Shaping a minibinder for a HEAT repeat protein

A protein surface that mixes oily and charged side chains poses a double problem: a binder has to cover the nonpolar parts without cutting charges off from water or from a partner. Here that surface belongs to a HEAT repeat domain-containing protein from Actinomycetes, and the binder is a helical miniprotein of 63 residues.

Target sequence: MSRWSRRADRPENSRGVPDLTQLTDPAASYHQQHLDALRDGDFRARATASWGLIARGRESLPFLGSMLASRDPDSVADAAGVLAWLGHADPTFVDGLVAALPRQADHESTDAIVLALGALGSRKAVPALAALVRDDGTDGDTMACAVESLGKVARRRFDRRPDPRAAARAWLDAQDR

Starting binder: MEKIREKIKRLIRSAFREARKRGYSLRSAFRELLRRVRSLGPDPEELELLLEEFFEIVEENER

In silico complex, binder last:
């Protein structure tokens, strides 16, 4: 029995915990409510929508795909965060995350996507992560995220090394052979 | 349960402090919280406590 199914059967309580049974068309309604929350800028609404998407698990996946294609960088970053939680490594989502990277104008949304690629763990992400790790111009926070995510993808503990970035680059160089 | 609740409170406050220190937006602070919480592998009861404490702390920060 899924841990989430018992929780999903209840109305939203007075504490603002999401009630997934109140949504009339879960797939379409979750997507539209999440977009509305981002447009309105209400932090509580955004957090509630993200927890609602997480709580419904795999039922949320079709809407995450459309969010990844959004021109709104916050929608892309939020979808990346939910995907990172769900951990579903469908190649379509990995491709969507990789395609979204060059569209990001700031490092906050870039970092969210980079961390999601690590959480999904697919080797399809290696070229995109390698580009960040090898570029000396990569922002310091983004570099740290890329090294961490590359470690998850490569199943390596770069963070245990005296120089995690150098270890990641050495691993990448070995793969080119 | 009460030890778990206190651990959750500290986690949420730490994530928000770190995000503010870096100048991250509230959206980025929330995404950081999701990442940190997921790594702990909370069960459904722990997630319910987390949601309660999360919204309580959000109200404190909006004052």
């Amino acid at each position: 029995m899924s841990r989430w199914s018992r929780r999903a059967d209840r109305p939203e309580n007075s504490r603002g915990v999401p009630d997934l049974t109140q949504l009339t068309d879960p797939a379409a309604s979750y997507h539209q409510q999440h977009l509305d929350a981002l447009r309105d800028g209400d932090f509580r609404a955004r957090a509630t929508a993200s927890w609602g998407l997480i709580a419904r698990g795999r039922e949320s996946l079709p809407f995450l795909g459309s969010m990844l294609a959004s021109r709104d960088p916050d929608s892309v970053a939020d979808a990346a965060g939910v995907l990172a939680w769900l951990g579903h490594a469908d190649p379509t989502f990995v491709d969507g995350l990789v395609a979204a990277l060059p569209r990001q104008a700031d490092h906050e949304s870039t970092d969210a996507i980079v961390l999601a690629l690590g959480a999904l763990g697919s080797r399809k992400a290696v070229p995109a992560l390698a580009a960040l790790v090898r570029d000396d111009g990569t922002d310091g926070d983004t570099m740290a995220c890329a090294v961490e995510s590359l470690g998850k993808v490569a199943r390596r503990r770069f963070d245990r090394r005296p120089d995690p970035r150098a270890a990641a680059r050495a691993w990448l160089d070995a793969q080119d052979r | 349960m009460e030890k778990i609740r206190e651990k959750i409170k500290r986690l949420i406050r730490s994530a928000f402090r770190e995000a503010r220190k870096r100048g991250y937006s509230l959206r980025s602070a929330f995404r950081e919280l999701l990442r940190r919480v997921r790594s702990l592998g909370p069960d459904p009861e722990e997630l319910e406590l987390l949601l309660e404490e999360f919204f309580e702390i959000v109200e404190e920060n909006e004052r």

The structures and binding effects that follow, however reasonable they look, are computed rather than measured. Each variant is made from the template, meaning the best design so far, and compared with it. Changes are always in the binder.

1. What do Tyr24Phe and Phe30Lys do to the starting design? Prediction: Predicted affinity falls. One change removes a hydroxyl from a loop, and the other puts a charge in place of an aromatic ring on helix 2. Neither design can be placed reliably on the target, so contacts cannot explain the difference.

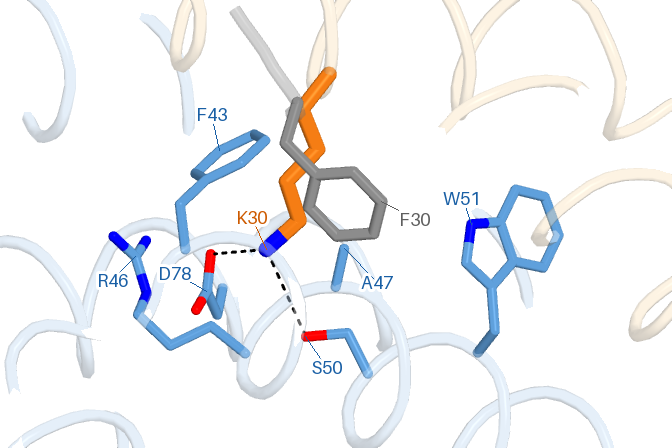
Phe30Lys near target Phe43, Ala47 and Trp51, with the old side chain gray, the new one orange and target residues blue. The close-ups each come from a single predicted structure, whose polar contacts are dashed; some don't hold up in repeat predictions, and the text doesn't count them.

2. What about Phe16Leu with Tyr24Lys? Prediction: Predicted affinity rises sharply, and this variant becomes the template. The binder now takes up a defined position, with Lys24 lying against target Glu108 and forming a salt bridge to target Asp141. Leu16, on helix 1, makes no consistent contact. A positive charge meeting an acidic patch is the likelier explanation, though the two changes are not tested apart.

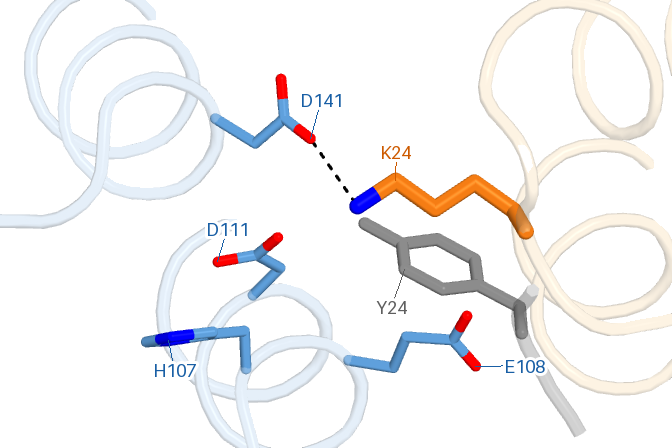
Tyr24Lys beside target Glu108, Asp111 and Asp141.

3. How does helix 2 respond to Phe30Ile and Arg38Met? Prediction: There is a large fall in predicted affinity. In the template, Phe30 rests on target Phe43, Ala47 and Trp51, while Arg38 lies against target Trp85 and hydrogen-bonds to its backbone. The variant has no dependable binding position. Losing the broad ring, the hydrogen bond donor or both could be responsible.

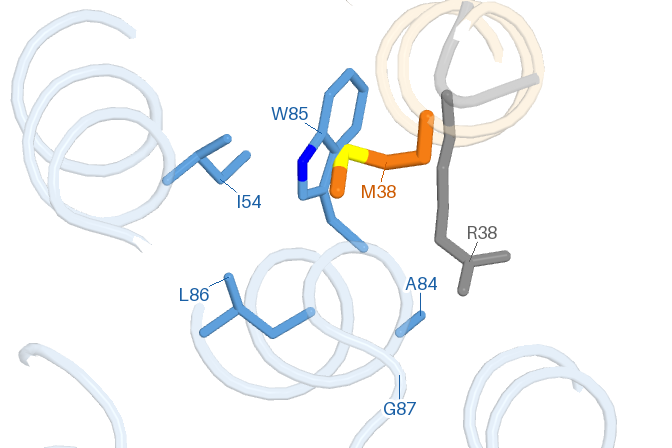
Arg38Met, overlaid on the template's pose, near target Ala84, Trp85 and Leu86.

4. Do Leu26Tyr and Leu50Ile make a difference? Prediction: Predicted affinity stays about level, and the template is kept. Tyr26 on helix 2 touches target Phe43, and Ile50 on helix 3 touches target Trp51, just as the leucines do. Binder Lys24 adds a salt bridge to target Asp111, without evident net benefit.

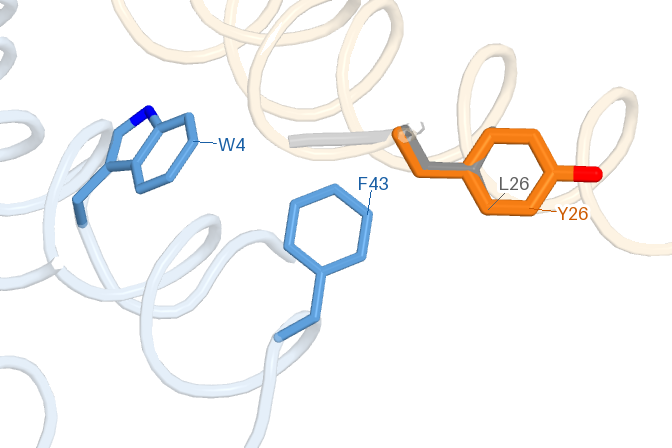
Leu26Tyr next to target Trp4 and Phe43.

5. What happens with Phe55Ala alone? Prediction: Predicted affinity falls steeply. From helix 3, the template's Phe55 covers target Phe43, Arg44 and Ala47. With only a methyl group there, the binder no longer docks convincingly, which suggests that the surface buried by this ring is a main support of the interface.

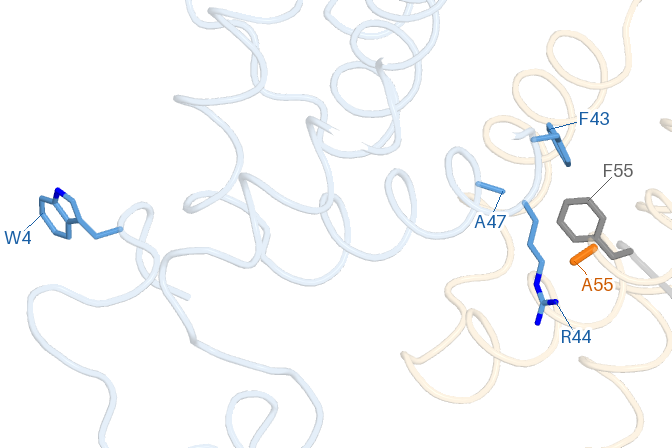
Phe55Ala among target Phe43, Arg44 and Ala47.

6. What comes of pairing Val37Trp with Arg38Met? Prediction: Predicted affinity falls a long way. The template's Val37 only grazes target Trp51 and Trp85, and its neighbour Arg38 bonds to the Trp85 backbone. No clear placement emerges for the variant. The added tryptophan may crowd the site, and methionine's side chain cannot donate that hydrogen bond.

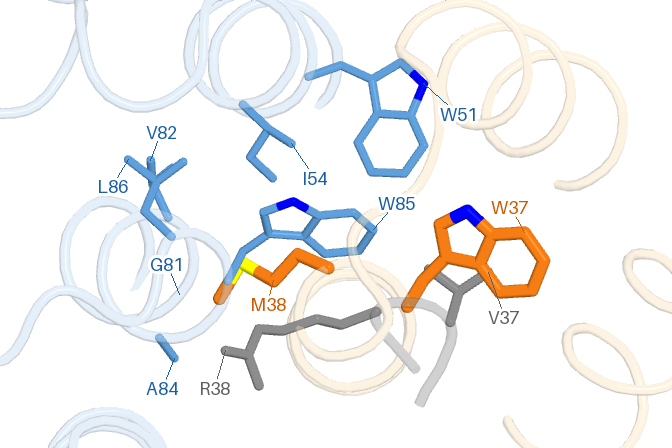
Val37Trp and Arg38Met, overlaid on the template's pose, near target Trp51, Ile54 and Trp85.

7. How do Arg35Lys and Arg38Trp fare? Prediction: The pair brings a heavy fall in predicted affinity. On helix 2, the template's Arg35 touches target Leu115 and pairs with Glu148, despite the target's nearby Lys152. Lysine keeps the charge with less reach, while tryptophan removes both charge and flexibility at position 38. Either could explain why the variant's position becomes uncertain.

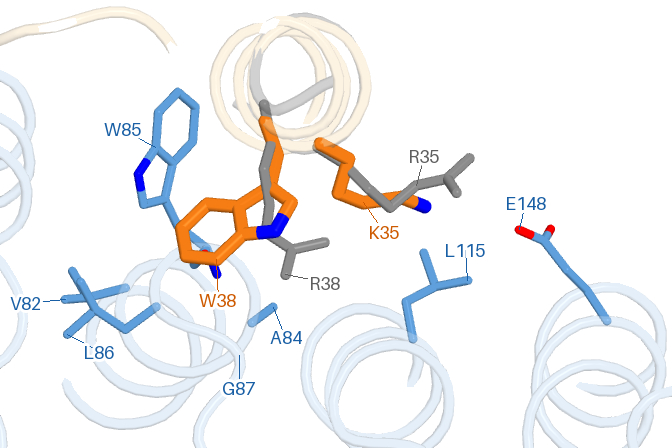
Arg35Lys and Arg38Trp, overlaid on the template's pose, with target Trp85, Leu115 and Glu148.

8. What is the effect of Leu26Val? Prediction: Predicted affinity hardly moves, so the template keeps leucine. The smaller valine still reaches target Phe43, and the bridge from binder Lys24 to target Asp111 appears again. Together with the tyrosine variant, this suggests that side chain size matters little at position 26.

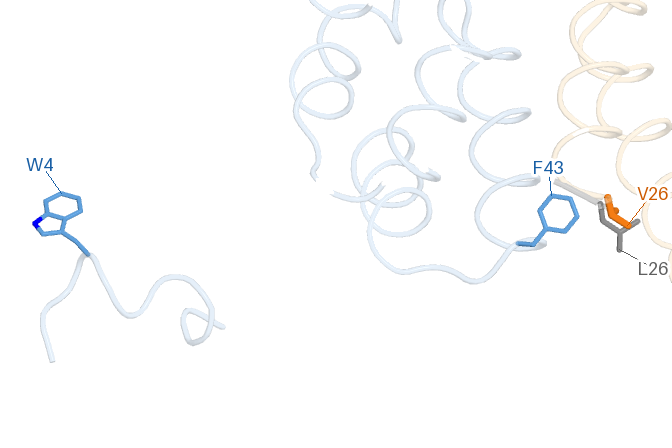
Leu26Val beside target Trp4 and Phe43.

9. Where do Arg31Val and Glu59Met lead? Prediction: Predicted affinity falls sharply. The template's Arg31, on helix 2, forms salt bridges with target Asp74 and Asp78 and leans on Ala77, whereas Glu59 on helix 3 has no lasting contact. The variant finds no settled position, and the missing arginine is the stronger suspect.

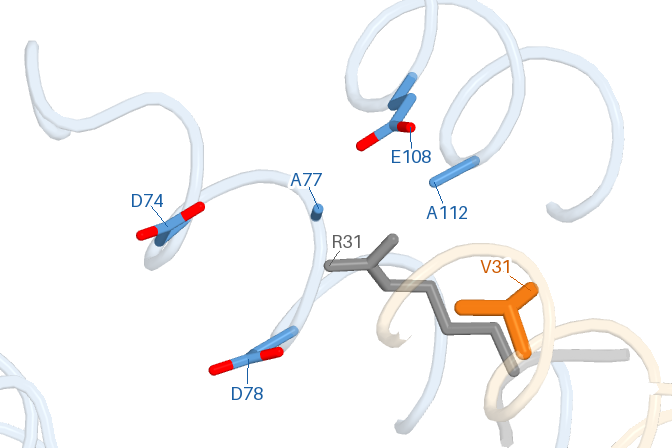
Arg31Val facing target Asp74, Ala77 and Asp78.

10. What if Arg38Ala accompanies Phe55Tyr? Prediction: A steep fall in predicted affinity follows. Alanine cannot reproduce the arginine's hydrogen bond to target Trp85, and tyrosine adds a polar hydroxyl to the ring that covers target Phe43, Arg44 and Ala47. With two sites altered and no trustworthy model of the complex, the loss cannot be apportioned.

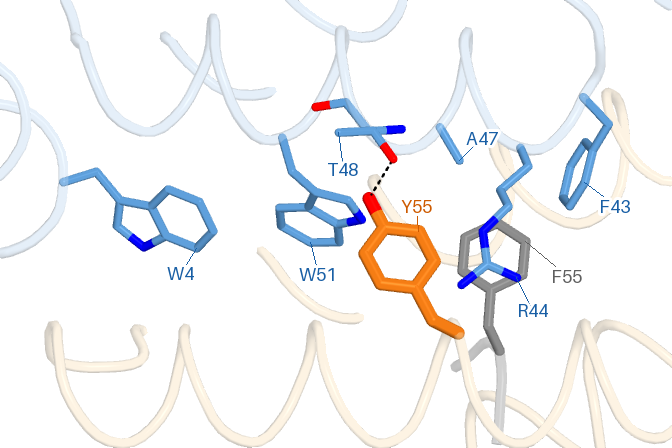
Phe55Tyr near target Phe43, Arg44, Ala47 and Thr48.

11. What does Arg31Thr do by itself? Prediction: Predicted affinity falls far below the template's. The binder loses its defined placement, this time through position 31 alone. Threonine is polar but short and neutral, so the likely need is for a long, positive side chain that reaches target Asp74 and Asp78. That would fit the valine variant too.

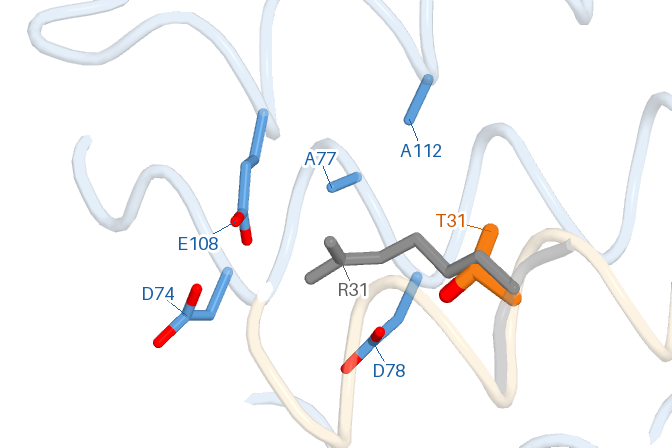
Arg31Thr, overlaid on the template's pose, with target Asp74, Ala77 and Asp78.

12. How does helix 3 take Leu51Val and Phe55Gln? Prediction: Predicted affinity falls. Binder Leu51 spans target Ala47, Thr48 and Trp51, but valine reaches only the tryptophan. Gln55 touches target Thr48 in place of Phe43, Arg44 and Ala47. Both changes thin the nonpolar packing, which probably accounts for the decline.

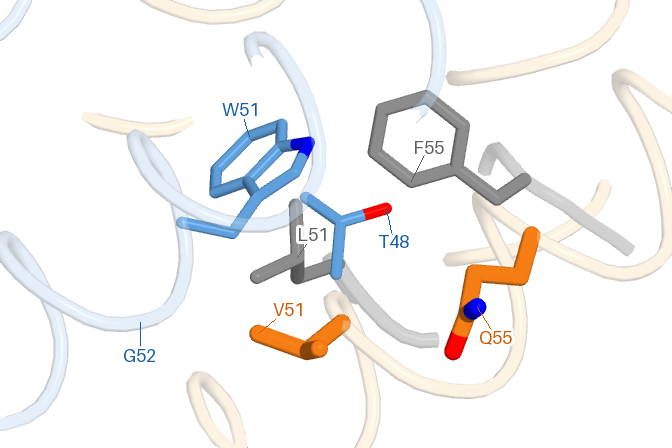
Leu51Val and Phe55Gln near target Thr48 and Trp51, with the template overlaid on the variant's pose.

13. And if Phe55Gln comes with Leu50Glu? Prediction: Predicted affinity falls by a wide margin. Besides giving up the Phe55 ring, this variant puts a carboxylate where leucine meets target Trp51, and it has no reliable docking position. Taking a charge out of water is costly, which may compound the loss of the ring.

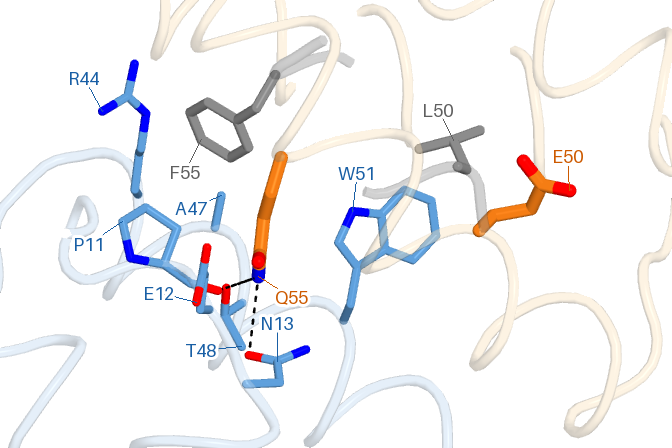
Leu50Glu and Phe55Gln with target Arg44, Ala47, Thr48 and Trp51.

14. What follows from Pro44Ala and Glu59Asp? Prediction: Predicted affinity is essentially unchanged, and neither change is carried forward. On helix 3, alanine gives up the proline's glancing contact with target Ala55, while Asp59 gains a salt bridge to target Arg44. The effects may cancel, or both may be small, as is common for contacts open to water.

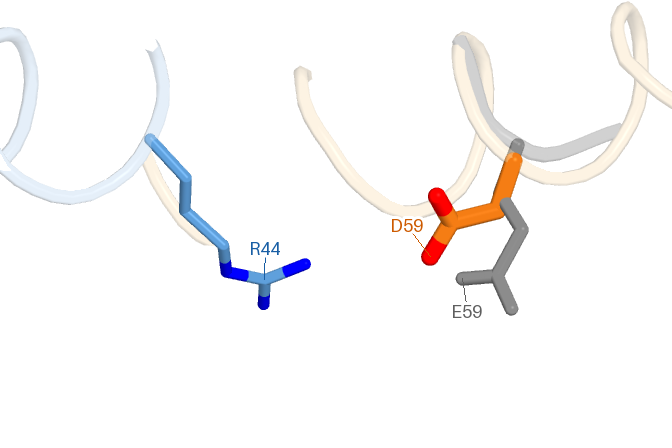
Glu59Asp beside target Arg44, with the template overlaid on the variant's pose.

15. What do Leu47Met and Phe55Tyr do together? Prediction: The result is a fall in predicted affinity. On helix 3, Met47 keeps leucine's contact with target Trp51 but loses Trp85. Tyr55 hydrogen-bonds to target Arg44 and Thr48, yet leaves Phe43 and Ala47. The binder shifts: its Arg31 gains target Ala112, while its Leu50 and Leu51 lose target Trp51 and Ala47, respectively. The new hydrogen bonds apparently do not repay the lost packing.

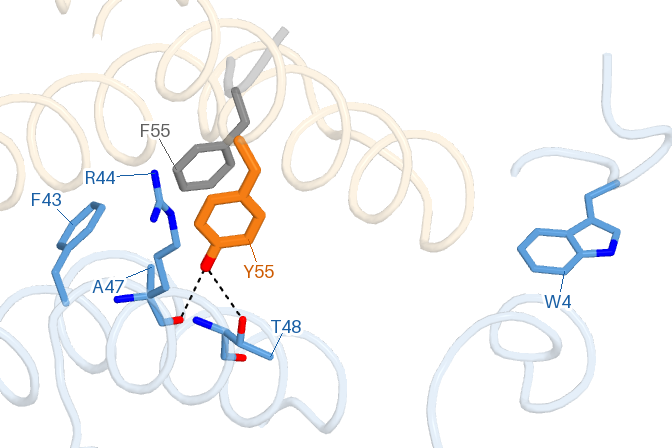
Phe55Tyr among target Phe43, Arg44, Ala47 and Thr48.

16. How does Leu34Glu play out? Prediction: Predicted affinity falls. Leu34, on helix 2, sits against target Trp51 and Ile54, whereas glutamate lies against Trp51 and Trp85, probably a poor setting for a negative charge. The binder also moves, so its Arg31 leaves target Ala77 and its Arg38 loses the hydrogen bond to the target's Trp85 backbone.

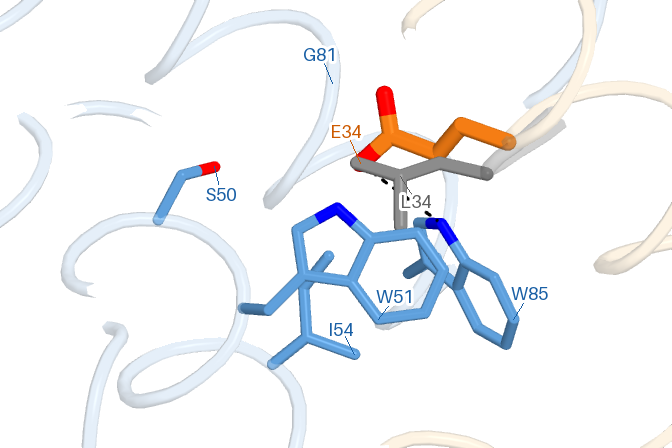
Leu34Glu near target Trp51, Ile54 and Trp85.

17. What is the outcome of Leu26Lys with Glu48Lys? Prediction: Predicted affinity rises, and both changes enter the template. Lys26 still touches target Phe43. On helix 3, Lys48 meets target Pro18 and Trp51, where glutamate has no regular partner. As the binder shifts, its Lys24 bridges to target Asp111, and its Leu34 and Leu50 leave target Trp51. Lysine's long carbon chain and positive tip may suit that aromatic ring, but neither change can be credited alone.

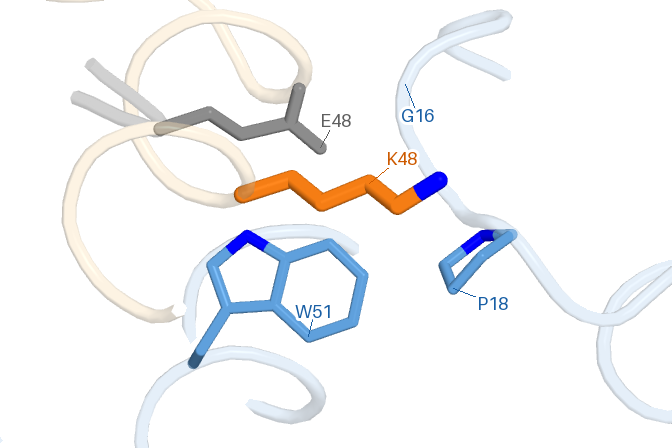
Glu48Lys next to target Pro18 and Trp51.

18. What does Arg27Met bring? Prediction: Predicted affinity rises strongly, making this the new template. Arg27, on helix 2, touches target Phe43 and pairs with Asp74. Methionine gives up that salt bridge but fits against target Phe43, Arg46 and Ala47. It plausibly gains by burying nonpolar surface and removing a positive charge near the target's Arg46. Elsewhere, binder Arg31 nears that arginine but adds a bridge to target Glu108, and binder Pro44 settles on target Ala55. Binder Ser28 and Phe30 lose touch with target Glu108 and Phe43, respectively.

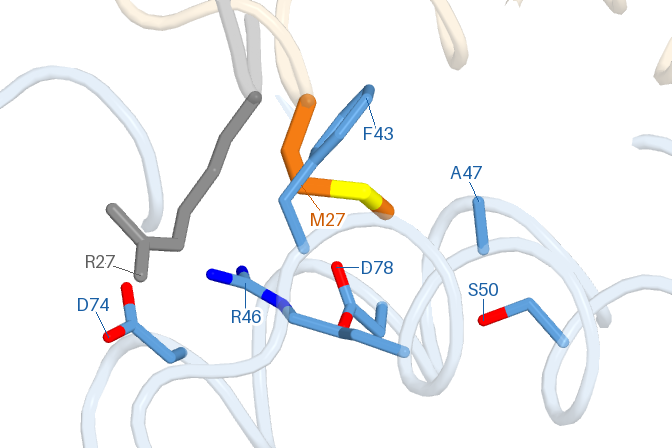
Arg27Met among target Phe43, Arg46, Ala47 and Asp74.

19. How do Lys24Asn and Leu34Ile compare with this template? Prediction: Predicted affinity falls sharply. Asn24 still touches target Glu108 but loses the salt bridges to Asp111 and Asp141. Ile34 keeps target Trp85 and trades Ile54 for Trp51. The binder slides, gaining contacts with target Val17 and Leu20, while its Arg38 and Pro44 lose hydrogen bonds to target Ala84 and Trp51, respectively. The lost charge and isoleucine's different branching may both contribute.

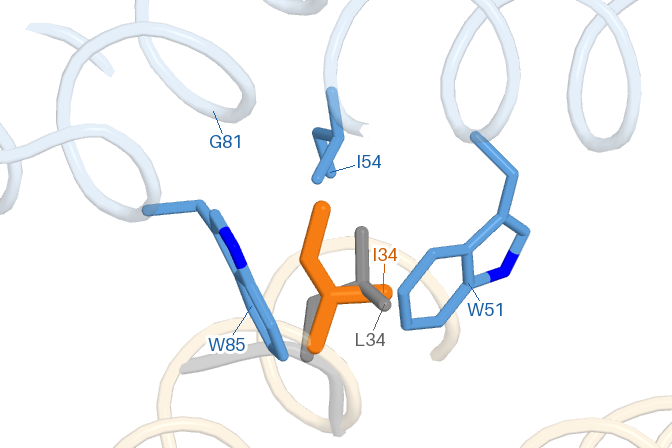
Leu34Ile near target Trp51, Ile54 and Trp85, with the template overlaid on the variant's pose.

The best design overall is variant 18, which carries Phe16Leu, Tyr24Lys, Leu26Lys, Arg27Met and Glu48Lys. Its predicted affinity is far above that of the starting binder, and its interface is modelled with confidence.

Final binder: MEKIREKIKRLIRSALREARKRGKSKMSAFRELLRRVRSLGPDPEELKLLLEEFFEIVEENER

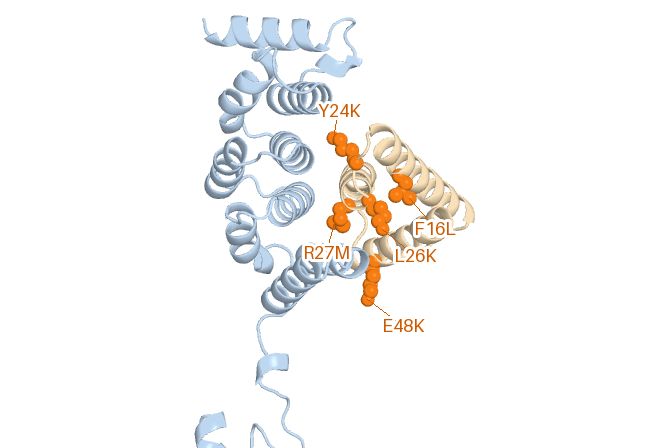
The final complex, with the target pale blue, the binder pale orange and side chains that differ from the start as orange spheres.

What does this target want from a binder? The predictions favor a nonpolar core across two helices. Binder Met27, Phe30 and Phe55 cover the area around target Phe43 and Ala47, while binder Leu34, Leu47 and Leu51 cover the area around target Trp51, Ile54 and Trp85. Single changes support methionine over arginine at 27, leucine over glutamate at 34 and phenylalanine over alanine at 55.

Beside that core, the predictions favor long, positive side chains. The clearest case is binder Arg31, which pairs with target Asp78 and Glu108 in the final design. Evidence from paired changes supports Lys24 at target Asp111 and Asp141, Arg35 at target Glu148, Arg38 at the target's Ala84 and Trp85 backbone, and Lys48 at target Trp51. Binder position 26 appears to accept varied side chains.

The changes to avoid, on these predictions, are those that shrink the core, make it polar or strip the positive charges next to it. A salt bridge or hydrogen bond is no guarantee of higher predicted affinity, especially where it takes the place of nonpolar packing.